User: How does a nanobody hold a surface where prolines and aromatic rings lie among charged side chains and polar loops? The target is a betaproteobacterial RelE/ParE family toxin from a type II toxin-antitoxin system.

Target sequence: MRYKILAWVKQGNETSEFTEHYDRLDAKGQARCDERLRYLRDQPPHMWKDPHAKKLSWENDKLCQGIYEIRFEAGRVQQRPMGYFGQGSDEFSIMVWATHKGSQYKPSNFCELAKRRFECVCENKCRTEEIEID

Starting nanobody: QVQLVESGGGLVQAGGSLRLSCAASGFDSGYYFVYWYRQAPGKEREWVAAILLLGGPTEYADSVKGRFTISRDNAKNTVYLQMNSLKPEDTAVYYCYVDDGGEYWGQGTQVTVSA

Advisor: It has to cover the greasy parts without burying polar groups unpartnered. Every structure and outcome here is a computed prediction, with nothing measured. Numbering runs sequentially along each chain, without an antibody scheme. Mutations are always in the binder, and each design is compared with the baseline, the best so far.

User: In G56E+G102W, the CDR2 and CDR3 glycines only graze target S89 and E59, respectively. What happens to complex formation?

Advisor: It is predicted to be strongly disfavoured, with no reliable pose. These loops may need glycine's small size or flexibility, though neither mutation is tested alone.

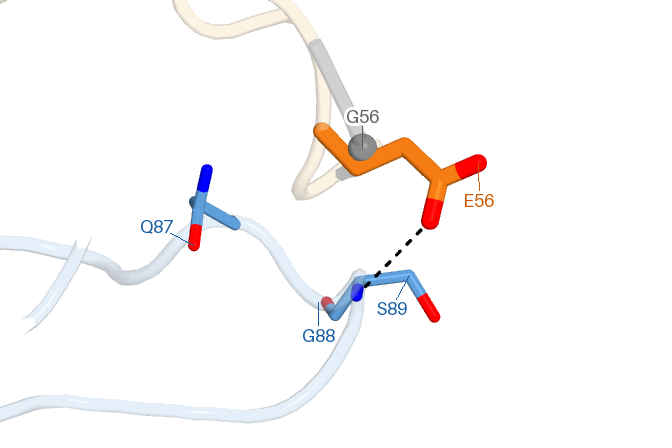
G56E near target Q87, G88 and S89, with old side chains gray, new ones orange and target residues blue. Only one of the repeated predictions is pictured each time, with dashes for its possible hydrogen bonds; the description keeps to bonds found in a majority of the models.

User: Is Y35W+G55H+D100E stronger, weaker or unchanged? Binder Y35 rests on target H46, G55 has no steady partner, and D100 salt-bridges target K55 and hydrogen-bonds to Q65.

Advisor: A weaker binder, by prediction. No convincing complex emerges, so contacts cannot identify the cause.

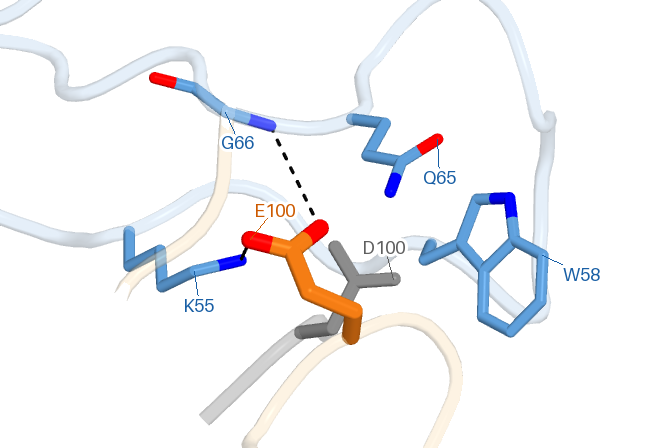
D100E with target K55, W58, Q65 and G66.

User: Could F33L+L52P+D99N cost some grip? Binder F33 lies against target P45 and F85, L52 brushes F85 and G86, and D99 brushes K55.

Advisor: Yes, the predicted grip loosens greatly, and the pose is uncertain. Leucine may cover less surface than the ring, and proline may distort CDR2.

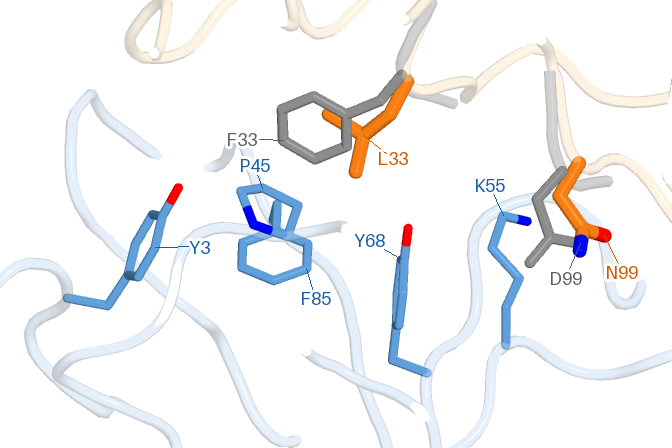
F33L and D99N laid onto the earlier pose, near target P45, K55 and F85.

User: Would Y31N+L54V raise or lower binding? In CDR1, Y31 contacts target G66, Y84 and F118, while CDR2's L54 has no lasting contact.

Advisor: Raise it, the predictions say, making this the baseline. N31 forms a backbone hydrogen bond with target Q65, binder S29 loses its bond there, and V54 stays unengaged. A small polar residue may suit this loop edge, though valine could contribute indirectly.

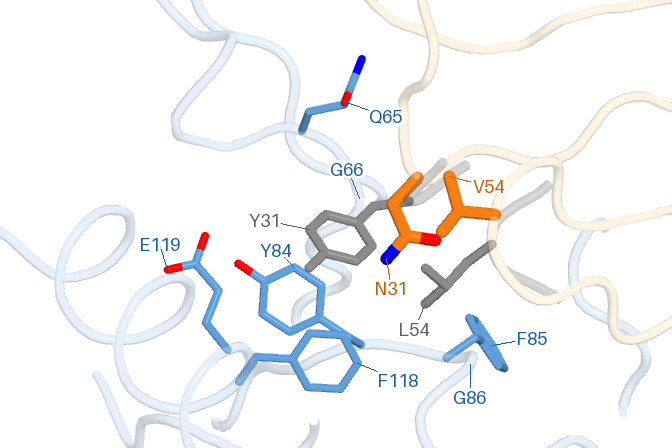
Y31N and L54V with target Q65, G66, Y84 and F118.

User: After Y35F+P57I+D100E, how well does it bind? Binder Y35 sits on target H46, P57 sits on S89, and D100 pairs with K55 and Q65.

Advisor: Far better, as modelled, and all three are carried forward. F35 covers target P45 and H46, and I57 covers F85 and S89. E100 keeps the K55 salt bridge, rests against Q65 and hydrogen-bonds to the G66 backbone. Binder D28, F33 and D99 gain packing, while N31 loses its bond. Better nonpolar coverage and glutamate's longer reach plausibly both help.

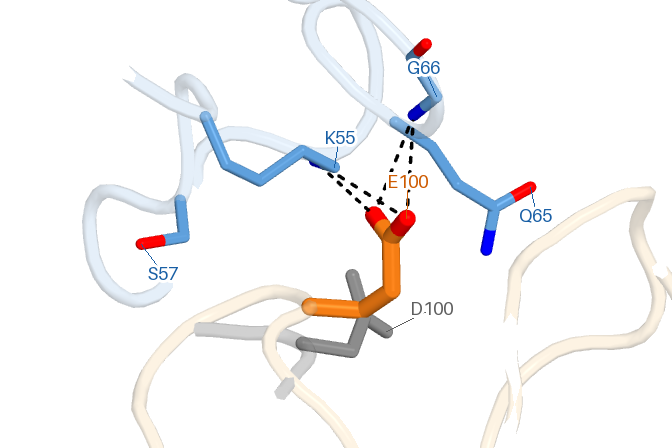
D100E with target K55, S57, Q65 and G66.

User: How does N31Y+G56R+G102A affect complex formation? Binder N31 now skims target Q65 and G66, G56 is unengaged, and G102 bonds backbone to backbone with target S57.

Advisor: It is predicted to be heavily disfavoured. Y31 reaches target F118 and R56 grazes Q87 and S89, but A102 lacks the backbone bond. Despite new contacts with target W58, binder F33 leaves Y68 and D99 releases S57. Alanine may disturb a backbone shape that glycine allows.

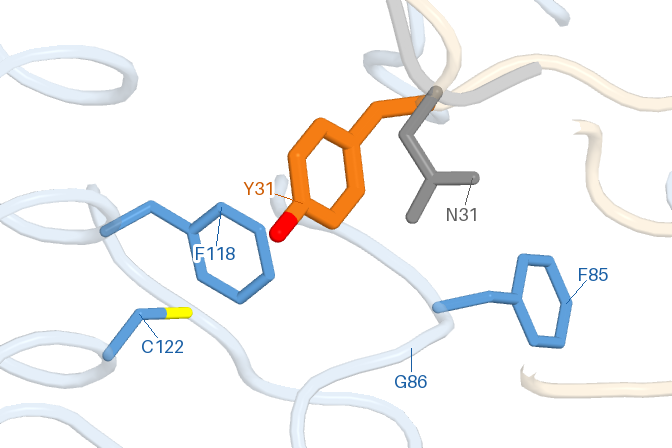
N31Y with target F85, G86, F118 and C122.

User: Which bin for I57W+G101T: stronger, weaker or unchanged? Binder I57 lies on target F85 and S89, and G101 lightly touches target S57, W58 and E59.

Advisor: Much weaker, in the prediction. W57 spreads onto target Y3, G88 and D90 too, and T101 meets target E59. Yet binder D28, L52 and E59 lose contacts with target K62, F85 and Y3, respectively. The added bulk may unseat its neighbours.

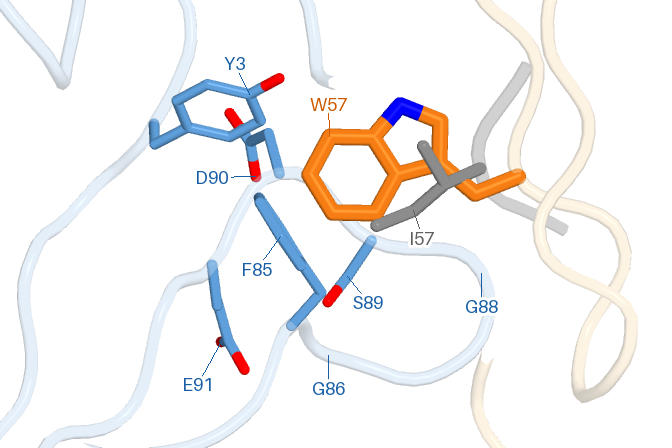
I57W with target Y3, F85, G88, S89 and D90.

User: Could Y32L+D99Y loosen the grip? Binder Y32 just reaches target Q65, while D99 leans on K55 and hydrogen-bonds to S57.

Advisor: Yes, severely, in the model, and no dependable pose remains. Tyrosine may be too large for the polar niche at 99, though losing the ring at 32 could also matter.

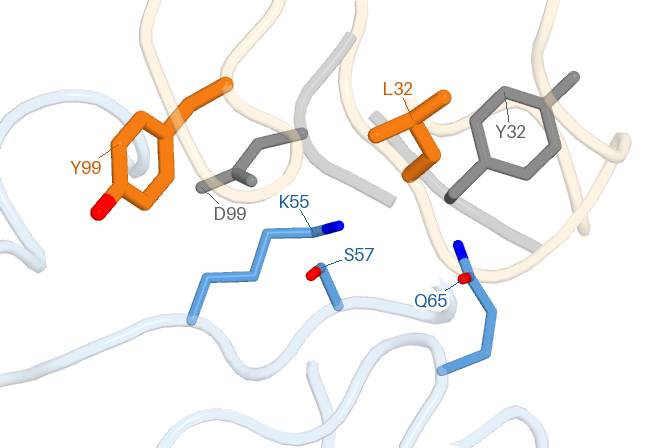
D99Y and Y32L with target K55, S57 and Q65.

User: Should F33Y+E59R+G102A raise or lower binding? Binder F33 touches target P45, Y68 and F85. Binder E59 salt-bridges target R2, hydrogen-bonds to Y3 and touches P45, and G102 holds the S57 backbone.

Advisor: Lower it sharply, by prediction, leaving no trustworthy pose. Arginine would face the like charge of target R2, a plausible cause among three changes.

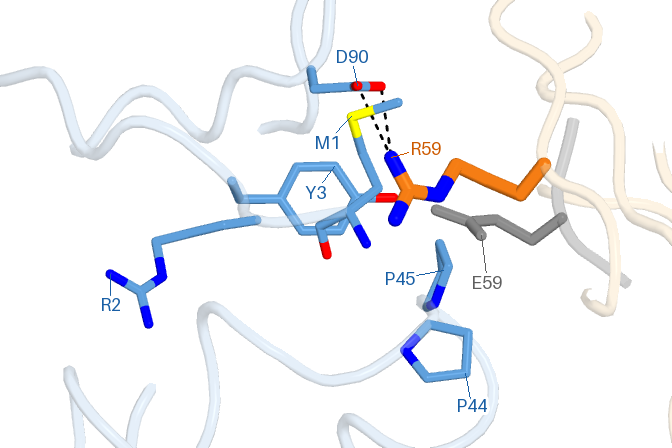
E59R with target R2, Y3, P45 and D90.

User: How well does D28T+F35Y bind? Binder D28 salt-bridges target K62, and F35 covers P45 and H46.

Advisor: Less well than the baseline, as computed. T28 only grazes target K62 and Q65. Y35 keeps both partners, but binder F33, D99 and E100 each lose a contact. The missing charge may be responsible, or the hydroxyl may nudge the interface.

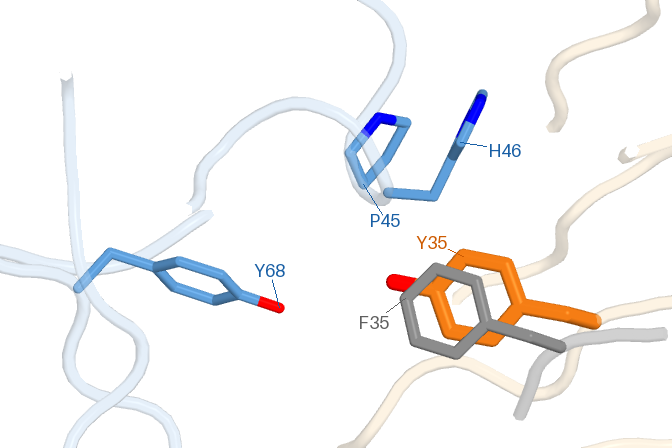
F35Y with target P45, H46 and Y68.

User: What does F33T+I57H do to complex formation? Binder F33 and I57 share target F85, with F33 also on P45 and Y68, and I57 on S89.

Advisor: It is predicted to be greatly disfavoured. The pose shifts, taking T33 to target K55. H57 still touches F85 and hydrogen-bonds to Y3 and the G86 and S89 backbones, but binder D99 and E100 lose hydrogen bonds. New polar bonds apparently cannot replace the aromatic anchor.

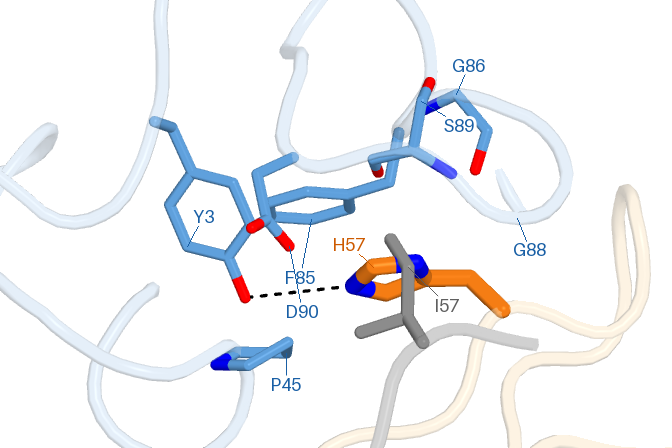
I57H with target Y3, F85, G86 and S89.

User: Is N31H+F33K stronger, weaker or the same? Binder N31 skims target Q65 and G66, and F33 occupies the P45, Y68 and F85 patch.

Advisor: Predicted to be far weaker, without a settled pose. Burying lysine's charge among those rings is probably costly, while histidine's share is unknown.

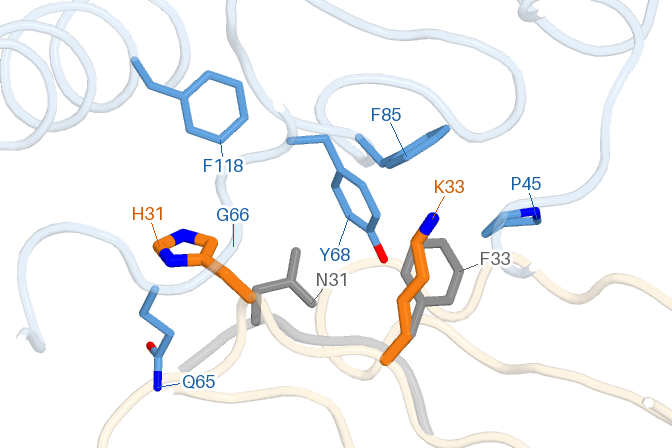
F33K and N31H laid onto the earlier pose, near target P45, Q65, Y68 and F85.

User: Could V54T+E100P cost any grip? Binder V54 has no steady partner, while E100 engages target K55, Q65 and the G66 backbone.

Advisor: Yes, a great deal of the predicted grip. T54 stays unengaged, P100 hardly reaches target K55, and binder G102 loses its backbone bond, with further losses at D28 and I57. Proline removes the charge and probably reshapes CDR3.

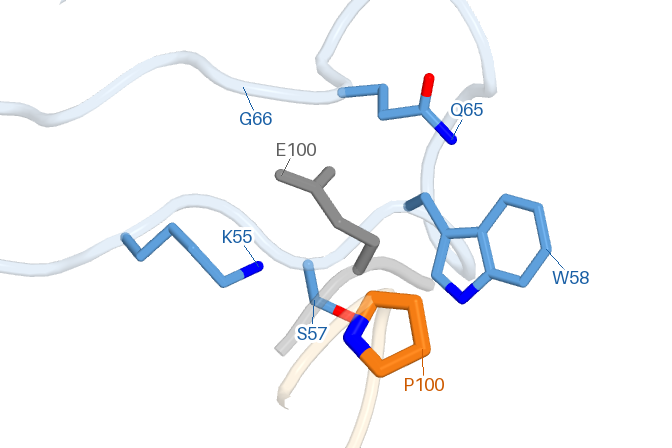
E100P with target K55, S57, Q65 and G66.

User: Would G56R+D99N raise or lower binding? Binder G56 makes no lasting contact, and D99 touches target K55 and hydrogen-bonds to S57.

Advisor: It is expected to raise it, giving a new baseline. N99 keeps both contacts, R56 brushes target S89, and binder N31 gains a hydrogen bond to the F85 backbone. Position 99 seems not to need a charge, but the contacts do little to explain the gain. Both mutations also appear in earlier poor designs, where their companions may be at fault.

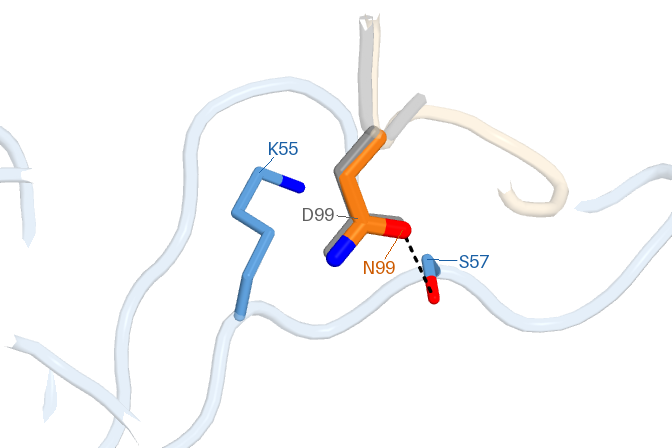
D99N with target K55 and S57.

User: After N31D+F33W+N99D, how well does it bind? Binder N31 bonds to the target F85 backbone, F33 covers P45, Y68 and F85, and N99 meets K55 and S57.

Advisor: The prediction is less well than before. W33 and D99 keep those partners, but D31 lacks the bond, and binder Y32 and I57 slip off target Q65 and F85. Aspartate cannot donate a side-chain hydrogen bond as asparagine can, and tryptophan may crowd I57.

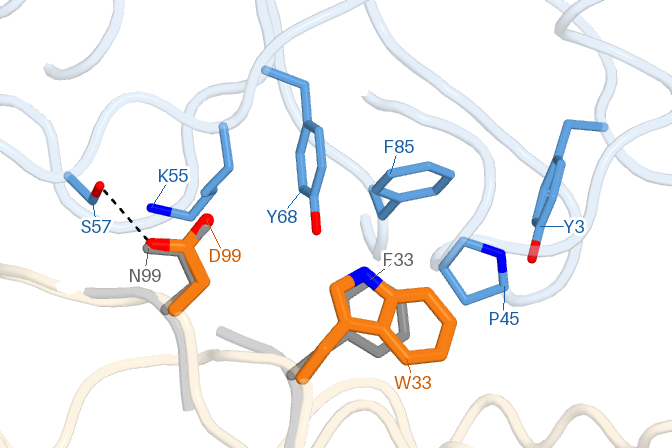
F33W and N99D with target P45, K55, S57, Y68 and F85.

User: How does Y32L+F35Y affect complex formation? Binder Y32 rests on target Q65, and F35 on P45 and H46.

Advisor: It is predicted to be strongly disfavoured, with no credible pose. Each mutation features in another weakened design, suggesting the baseline rings fit better, but neither is isolated.

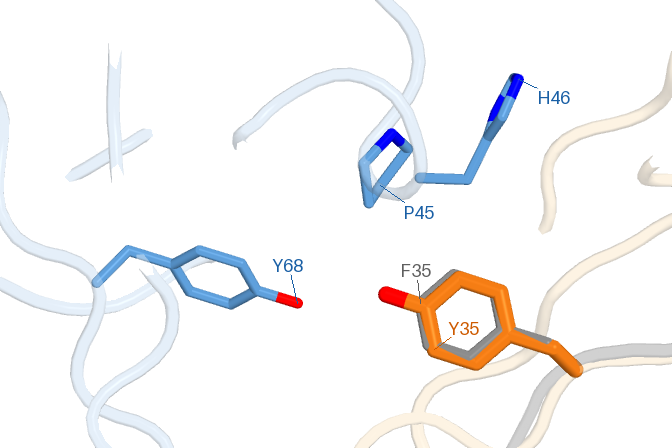
F35Y laid onto the earlier pose, near target P45, H46 and Y68.

User: Which design is best overall, and what does this target want?

Advisor: The best carries Y31N+Y35F+L54V+G56R+P57I+D99N+D100E. It is predicted to bind far better than the start, with a confidently modelled interface.

Final sequence: QVQLVESGGGLVQAGGSLRLSCAASGFDSGNYFVFWYRQAPGKEREWVAAILLVGRITEYADSVKGRFTISRDNAKNTVYLQMNSLKPEDTAVYYCYVNEGGEYWGQGTQVTVSA

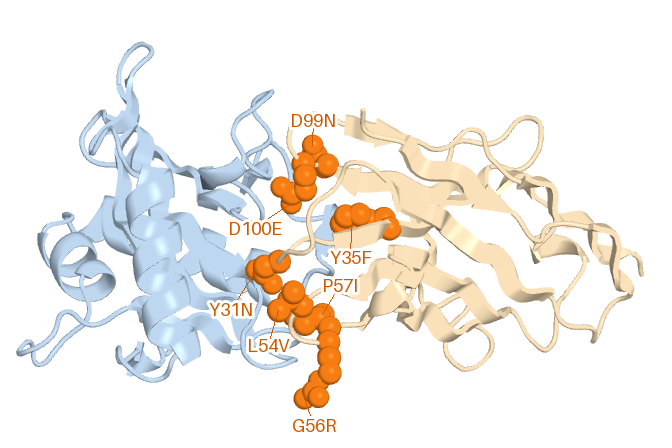
The final complex, target pale blue and binder pale orange, with side chains changed from the start as orange spheres.

The predictions favour a nonpolar centre: binder F33, F35, W47, L52 and I57 over target P44, P45, H46, Y68 and F85. Around it, they favour acids at binder 28, 59 and 100, facing target K62, R2 and K55. Asparagines at binder 31 and 99 hydrogen-bond to the target F85 backbone and S57, Y32 rests on Q65, and G102 pairs with the S57 backbone.

They argue against replacing F33, enlarging I57 or the CDR3 glycines, putting a ring at 99 or proline at 100, and reversing the charge at 59. Because mutations always come in groups, each single-position preference remains an inference.